Target, an SGNH hydrolase-type esterase domain-containing protein from Fructilactobacillus fructivorans: MKPINEDNIILLGDSLTRGFDGERDLVYNWPYYLGQFLPFKSITNAGQNAGTITGNCELDLTYQVDHHDFKNYELATIFYGTNDFAHRYETLEVVGRMLDQNIKQIKAENPSIMILGILPLNRFDGGSDNYNVEGLAHYTFGQLLDRLIKIYHQNNINVLNWRKVAPTLVDNSNYQTRLNDHRLHPNSSTYKMMAKIIAEFIQKNVNQKEP

Starting minibinder: FLERLDALEPKIHKVSPEVRRAVREVLAQGRPDWPALARQVLERNGTAGIFTDEDIALFSWYYD

Structure prediction before any mutation:
């Protein structure tokens, strides 16, 4: 088993990585709890509220990839997409292409880095699971998830799929108590549950890389 | 875009926590006419003059 206590990790993402709850940025978010569950040397939270895959400002994936030195990290997670769905007009083809480009740039900067994907969490705008709801560019949330999975798999990157591994984490029966804004953003206790699942996912992937 | 989003923060904190919560509840409804509903919340509380239509359109970004 590879010891992780010498690993520096970076967590790229949006409001769900920054730890926003719909009202404020929480101290007790999933990156915080991840550090309590796994003994990494350091954890860099690079989450930015409103961050997108396809945007070109400092909130967005491309800017973050351009402005971090990936030779400093042994592991990076990528956790974006919900804001592309909700706020942007780029097609799924553009979303996929830009995710792919950024993955390749990280690997070019550090060929030995482990990259893991995290799919968007379920969202509940209008009071029900948005899986079949169309976003602004007329693809559904489910179509977004499928495209992200395709891009990660094409790059030999494992991806955490909340709907597969934790289908009851946030669902139609519990979203009002688990999402602080009753539609998208977790409360602190839900962030802790997310962190445990993410920690298990990371540990599994680190163990699989051993010879 | 980023400049306008950053400028929105101090404006939002001029309204009470109750008004901010009411705006967030409008967003949670997921309705296509949410900007008009948000303006109605602000008007009922005497705070609509703080926000341009462009400011209100940014609420969905601000809360995500």
């Amino acid at each position: 088993m590879k010891p992780i206590n010498e690993d520096n990790i970076i967590l790229l993402g949006d409001s769900l990585t920054r730890g926003f709850d719909g009202e404020r940025d929480l101290v007790y978010n999933w990156p915080y709890y991840l550090g309590q569950f796994l003994p990494f040397k350091s954890i860099t939270n690079a989450g930015q509220n409103a961050g997108t895959i396809t945007g070109n400002c400092e909130l967005d994936l491309t800017y973050q990839v351009d402005h971090h030195d990936f030779k400093n990290y042994e592991l990076a997670t990528i956790f974006y997409g919900t804001n592309d769905f909700a706020h942007r007009y780029e097609t799924l083809e553009v979303v996929g292409r830009m995710l792919d480009q950024n993955i390749k740039q990280i690997k070019a900067e550090n060929p030995s880095i482990m990259i893991l994907g995290i799919l968007p969490l379920n969202r509940f705008d209008g009071g029900s699971d948005n899986y079949n709801v169309e976003g602004l560019a007329h693809y559904t949330f489910g179509q977004l998830l499928d495209r992200l999975i395709k891009i990660y798999h094409q790059n030999n990157i494992n991806v955490l799929n909340w709907r597969k591994v934790a289908p009851t984490l946030v669902d139609n029966s519990n979203y009002q108590t688990r999402l602080n804004d009753h539609r998208l953003h977790p409360n602190s206790s839900t962030y802790k549950m997310m962190a445990k699942i993410i920690a298990e996912f990371i540990q599994k992937n680190v163990n699989q890389k051993e010879p | 875009f980023l400049e306008r989003l950053d400028a929105l923060e101090p404006k939002i904190h001029k309204v009470s926590p109750e008004v901010r919560r009411a705006v967030r509840e409008v967003l949670a409804q997921g309705r296509p006419d949410w900007p008009a509903l948000a303006r109605q919340v602000l008007e009922r509380n005497g705070t609509a003059g703080i926000f341009t239509d462009e400011d209100i359109a940014l609420f969905s970004w601000y809360y995500d």

The site consisted mostly of target loops, including acidic patches at Glu23 and Glu58 and the stretches Arg123–Gly127 and Asp181–His185, with Ser15 and His87 on helices. The binder's C-terminal end lay against target Ala50, His87 and Arg183. All structures and binding outcomes here were computed rather than measured, and may be mistaken.

## Round 1: position 2

Relative to the starting design, tyrosine in place of Leu2 made the predicted interaction neither stronger nor weaker. Both side chains, on the binder's first helix, packed against target Glu58 and Leu59, so the ring apparently added little. Leucine stayed.

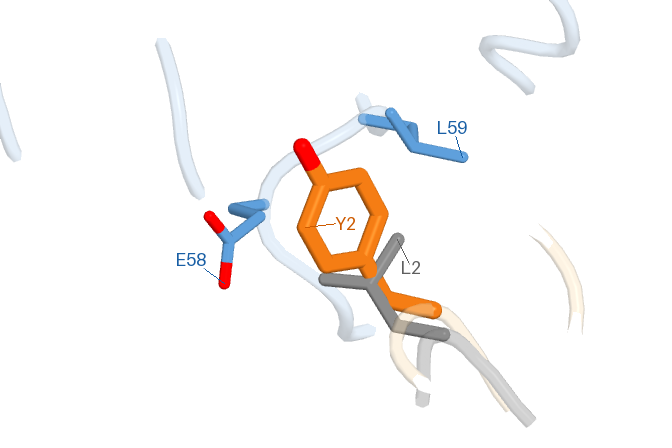
Tyrosine in place of Leu2 beside target Glu58 and Leu59, with the old side chain gray, the new one orange and target residues blue. Throughout, dashed lines are the polar contacts of just the one model drawn; the text follows the consensus of the predictions, so the two can differ.

## Round 2: position 2

With lysine in place of Leu2, the binder's modelled hold was stronger, and this became the running best. Lysine kept the packing on target Glu58 and Leu59. Its positive charge may have suited the nearby glutamate, although no salt bridge appeared.

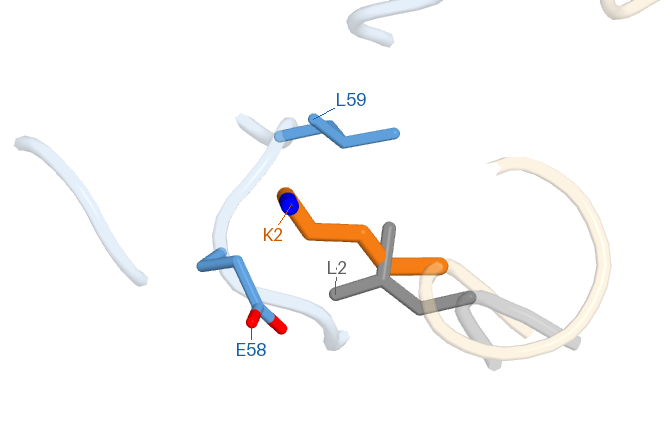
Lysine in place of Leu2, with target Glu58 and Leu59.

## Round 3: positions 13 and 38

After arginine in place of His13 and valine in place of Ala38, the binder showed a predicted gain in affinity, and both were kept. His13 had lacked steady target contact, whereas Arg13 formed a salt bridge with target Glu23 and hydrogen-bonded to its backbone. Binder Arg20 also gained a bridge to Glu23. Position 38, in the third helix, made no steady contact either way. The charge pairing was a plausible cause, but neither change was tested alone.

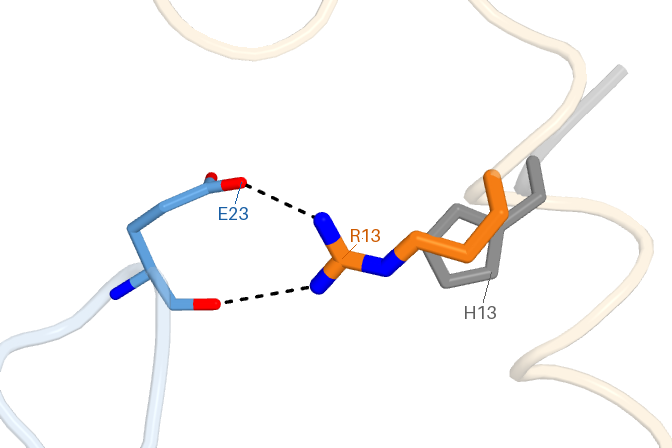
Arginine in place of His13, with target Glu23.

## Round 4: position 27

The predicted outcome of glutamine in place of Leu27 was a loss of engagement, and it was dropped. Both residues, on the second helix, only grazed target Arg183. Elsewhere, binder Trp61 lost its packing on target Arg88, suggesting an indirect effect on how the binder sat.

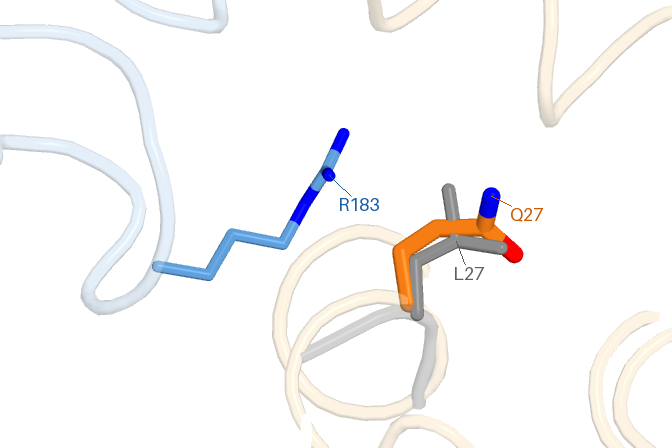
Glutamine in place of Leu27, with target Arg183.

## Round 5: position 20

With glutamate in place of Arg20, predicted affinity fell steeply, and no reliable bound arrangement emerged. The change removed the second-helix residue's salt bridge to target Glu23 and probably substituted repulsion between two acids. Arginine stayed.

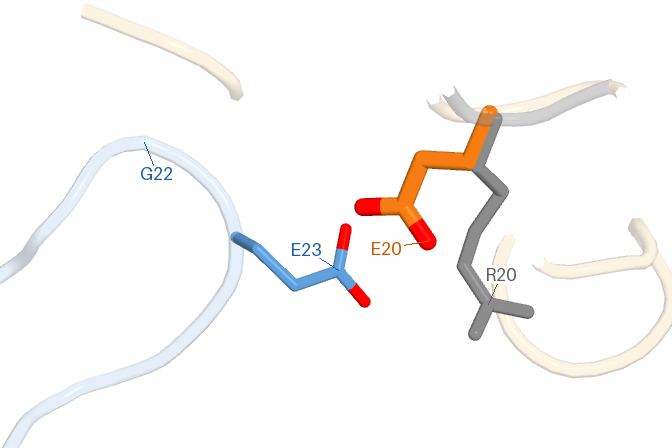
Glutamate in place of Arg20, overlaid on the earlier design's pose, with target Gly22 and Glu23.

## Round 6: positions 5 and 61

Relative to the running best, glycine in place of Leu5 and tyrosine in place of Trp61 made the predicted interaction much weaker. The variant could not be confidently placed and was discarded. Leu5 had brushed target Ala50 and Leu59, while Trp61, in the fourth helix, had packed against Ala50, Thr52, His87 and Arg88. Glycine may have destabilized the first helix, or the smaller ring may have covered too little surface.

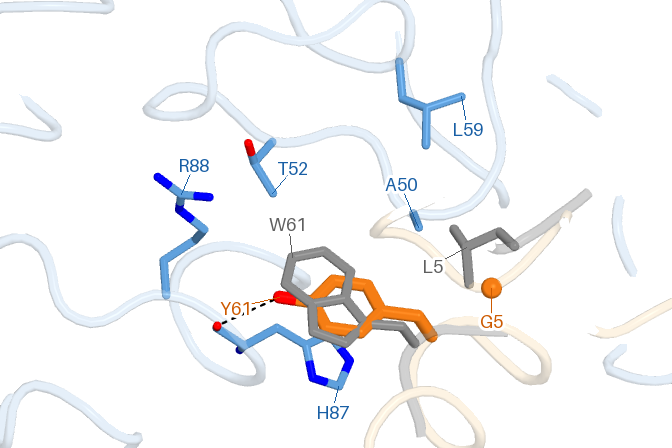
Tyrosine in place of Trp61 and glycine in place of Leu5, with target Ala50, Thr52, Leu59, His87 and Arg88.

## Round 7: positions 27 and 28

With tyrosine in place of Leu27 and glutamate in place of Ala28, the modelled hold was far weaker, and neither was kept. No dependable pose remained. Ala28 had shared a backbone hydrogen bond with target Gly126 and packed on Arg183, which Leu27 touched lightly. Enlarging both neighbors may have crowded this close approach.

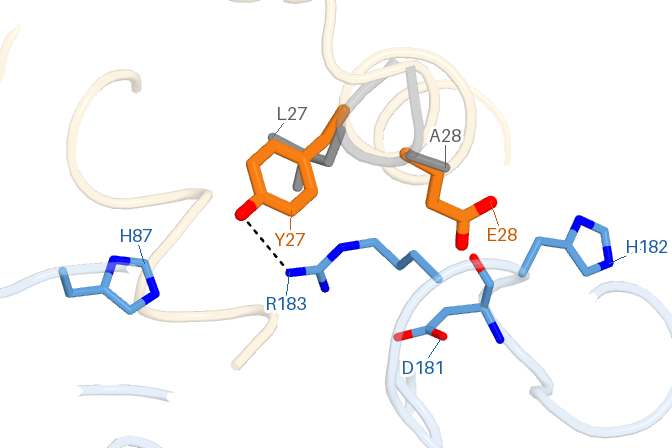
Glutamate in place of Ala28 and tyrosine in place of Leu27, with target His87, Asp181, His182 and Arg183.

## Round 8: position 63

After arginine in place of Tyr63, the binder showed a large predicted loss in affinity, and its placement became uncertain. Tyr63, in the fourth helix, had hydrogen-bonded to target Arg183 through its backbone, which arginine could also do in principle. Losing the ring or adding positive charge near Arg183 may therefore have mattered. Tyrosine stayed.

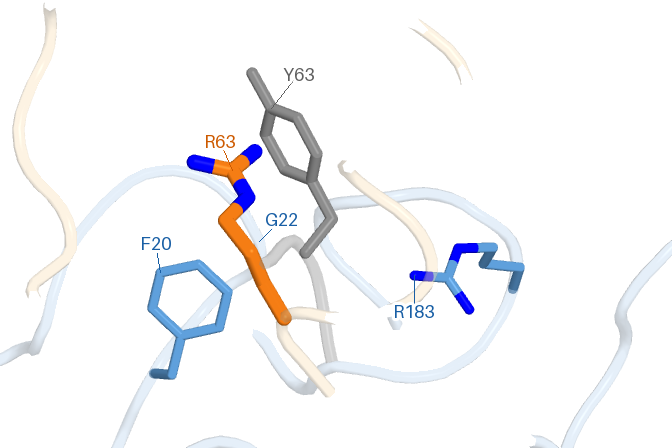
Arginine in place of Tyr63, with target Phe20, Gly22 and Arg183.

## Round 9: positions 2 and 13

The computed outcome of tyrosine in place of Lys2 and methionine in place of Arg13 was a loss of engagement, so both were dropped. Tyr2 added target Cys57 to its packing, but Met13 made no steady contact. Binder Arg20 also lost its bridge to target Glu23, and binder Phe1 its packing on Leu59. Each change removed a positive charge near an acid, so either could have contributed.

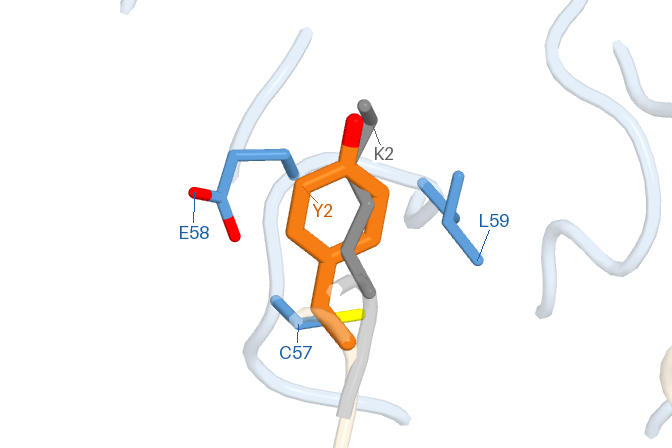
Tyrosine in place of Lys2, with target Cys57, Glu58 and Leu59.

## Round 10: positions 1 and 47

With methionine in place of Phe1 and valine in place of Thr47, predicted affinity climbed, giving a new running best. At the N-terminus, Phe1 had packed on target Leu59, whereas Met1 only brushed Cys57 and Leu59. Loop position 47 had no steady target contact before or after. The contacts did not explain the gain or assign it to either change.

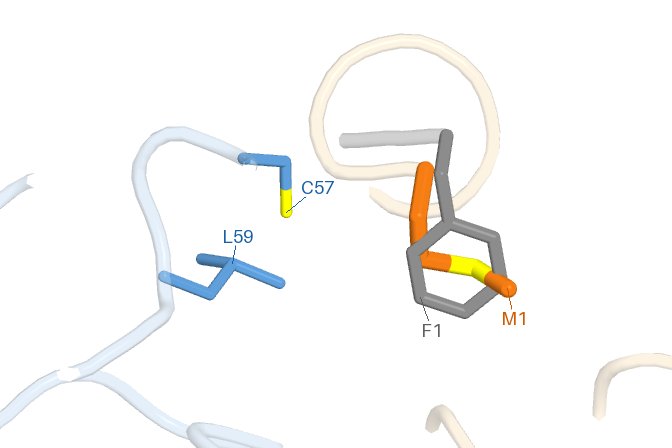
Methionine in place of Phe1, with target Cys57 and Leu59.

## Round 11: positions 30 and 61

Relative to the running best, glutamine in place of Gly30 and serine in place of Trp61 made the predicted interaction much weaker, and neither was retained. Gln30 packed on target Asp125, which the loop glycine had only grazed, but Ser61 reduced tryptophan's broad packing to glancing contact with Ala50 and His87. Binder Ser60 lost its hydrogen bond to His87, and binder Asp64 exchanged its backbone bond with Ala50 for one to His185. Binder Arg24 stopped packing on target Glu23. Removing the large ring probably contributed, though this was not isolated.

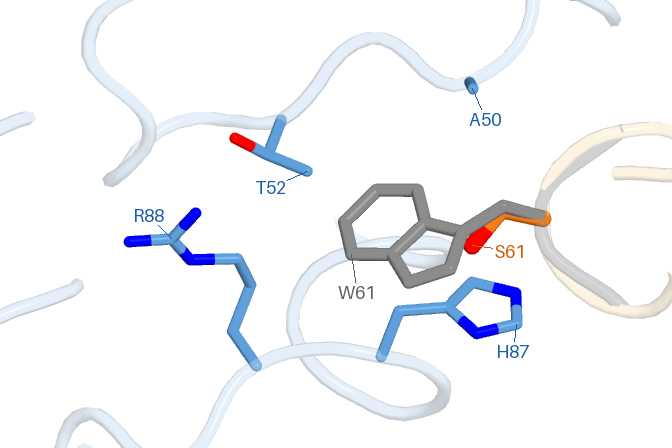
Serine in place of Trp61, with target Ala50, Thr52, His87 and Arg88.

## Round 12: position 30

With tyrosine in place of Gly30, the modelled hold was weaker, and glycine stayed. The ring packed on target Asp125 and Val133, but binder Arg24 again lost its packing on target Glu23. A side chain here may have shifted the binder or strained a loop suited to glycine.

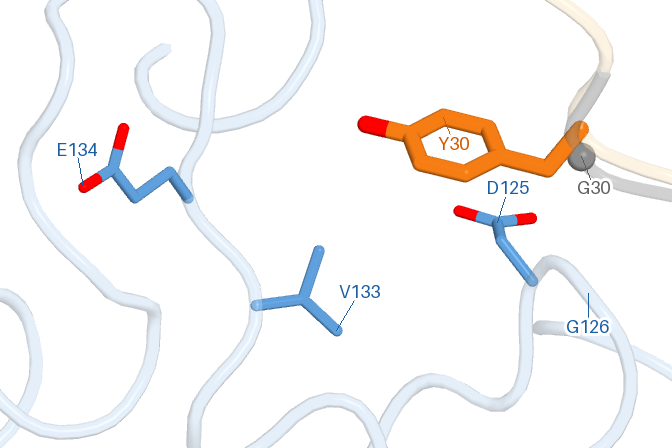
Tyrosine in place of Gly30, with target Asp125, Gly126, Val133 and Glu134.

## Round 13: positions 5 and 24

After valine in place of Leu5 and tyrosine in place of Arg24, the binder showed a large predicted loss in affinity, and both were dropped. Val5 made no steady target contact. Binder Arg24 had packed on target Gly22 and Glu23 and formed a salt bridge with the latter, whereas Tyr24 lay against Asp181. Binder Trp61 lost target Arg88, although binder Asp64 gained a backbone bond to His185. The missing charge pair was one plausible cause.

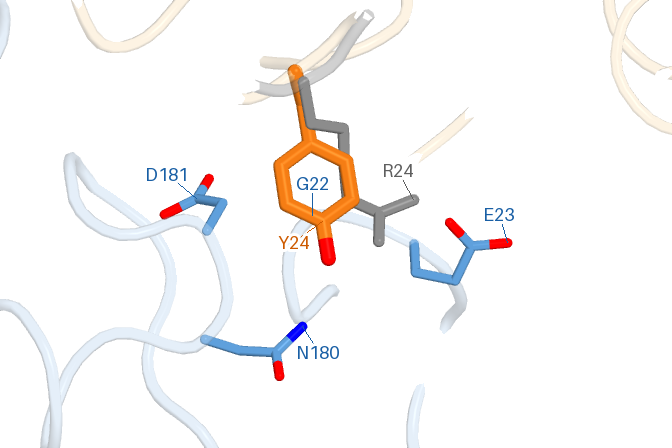
Tyrosine in place of binder Arg24, with target Gly22, Glu23, Asn180 and Asp181.

## Round 14: positions 5 and 27

The predicted outcome of valine in place of Leu5 and isoleucine in place of Leu27 was a large loss of engagement, so both leucines stayed. Ile27 packed more fully on target Arg183, but Val5 again lacked steady contact, and binder Trp61 again lost target Arg88. Both new residues are beta-branched and suit helices less well than leucine. Sharing Val5 with the previous round made it a suspect, without isolating it.

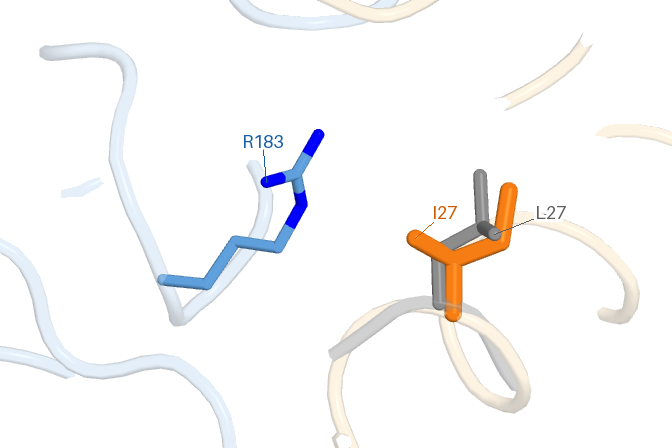
Isoleucine in place of Leu27, with target Arg183.

## Round 15: position 28

With glutamate in place of Ala28, predicted affinity slipped, and alanine stayed. Glu28 kept the backbone bond to target Gly126 but packed on His182 instead of Arg183. Binder Asp64 gained contacts with target Leu184 and His185, while binder Arg13 and Arg20 lost their bridges to Glu23, suggesting that the larger side chain shifted the binder. The loss was milder than in round 7, so Tyr27 may have added to that one.

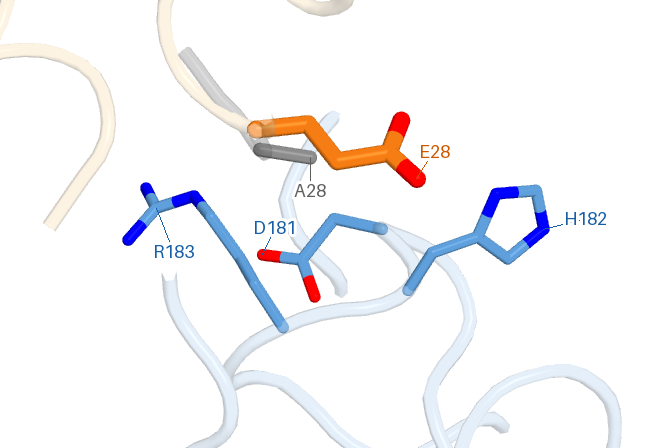
Glutamate in place of Ala28, with target Asp181, His182 and Arg183.

## Final design

The best design overall, from round 10, carried Met1, Lys2, Arg13, Val38 and Val47. It had a confidently modelled interface and was predicted to bind far better than the start.

Final sequence: MKERLDALEPKIRKVSPEVRRAVREVLAQGRPDWPALVRQVLERNGVAGIFTDEDIALFSWYYD

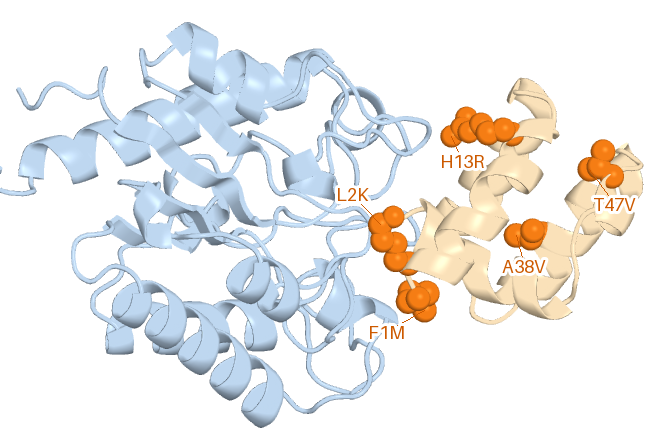
The final complex, with the target pale blue, the binder pale orange and side chains differing from the start as orange spheres.

The predictions favored positive side chains facing the target's acids: binder Arg13, Arg20 and Arg24 around Glu23, despite the target's own Arg24 nearby, and binder Lys2 against Glu58 and Leu59. At the C-terminal end, they favored keeping the large Trp61 ring against target Ala50, Thr52, His87 and Arg88, along with aromatic Tyr63. Binder Asp64, never varied, supplied salt bridges to target Arg123 and Arg183 and hydrogen bonds to Ser15, Ala50 and His87.

Small residues were preferred at binder positions 28 and 30, beside the target's Asp125–Gly126 loop, and leucine at positions 5 and 27, although the evidence for position 5 came only from paired changes. The predictions argued against removing or reversing positive charge near target Glu23, shrinking Trp61, or adding bulk that gained a local contact while disturbing others.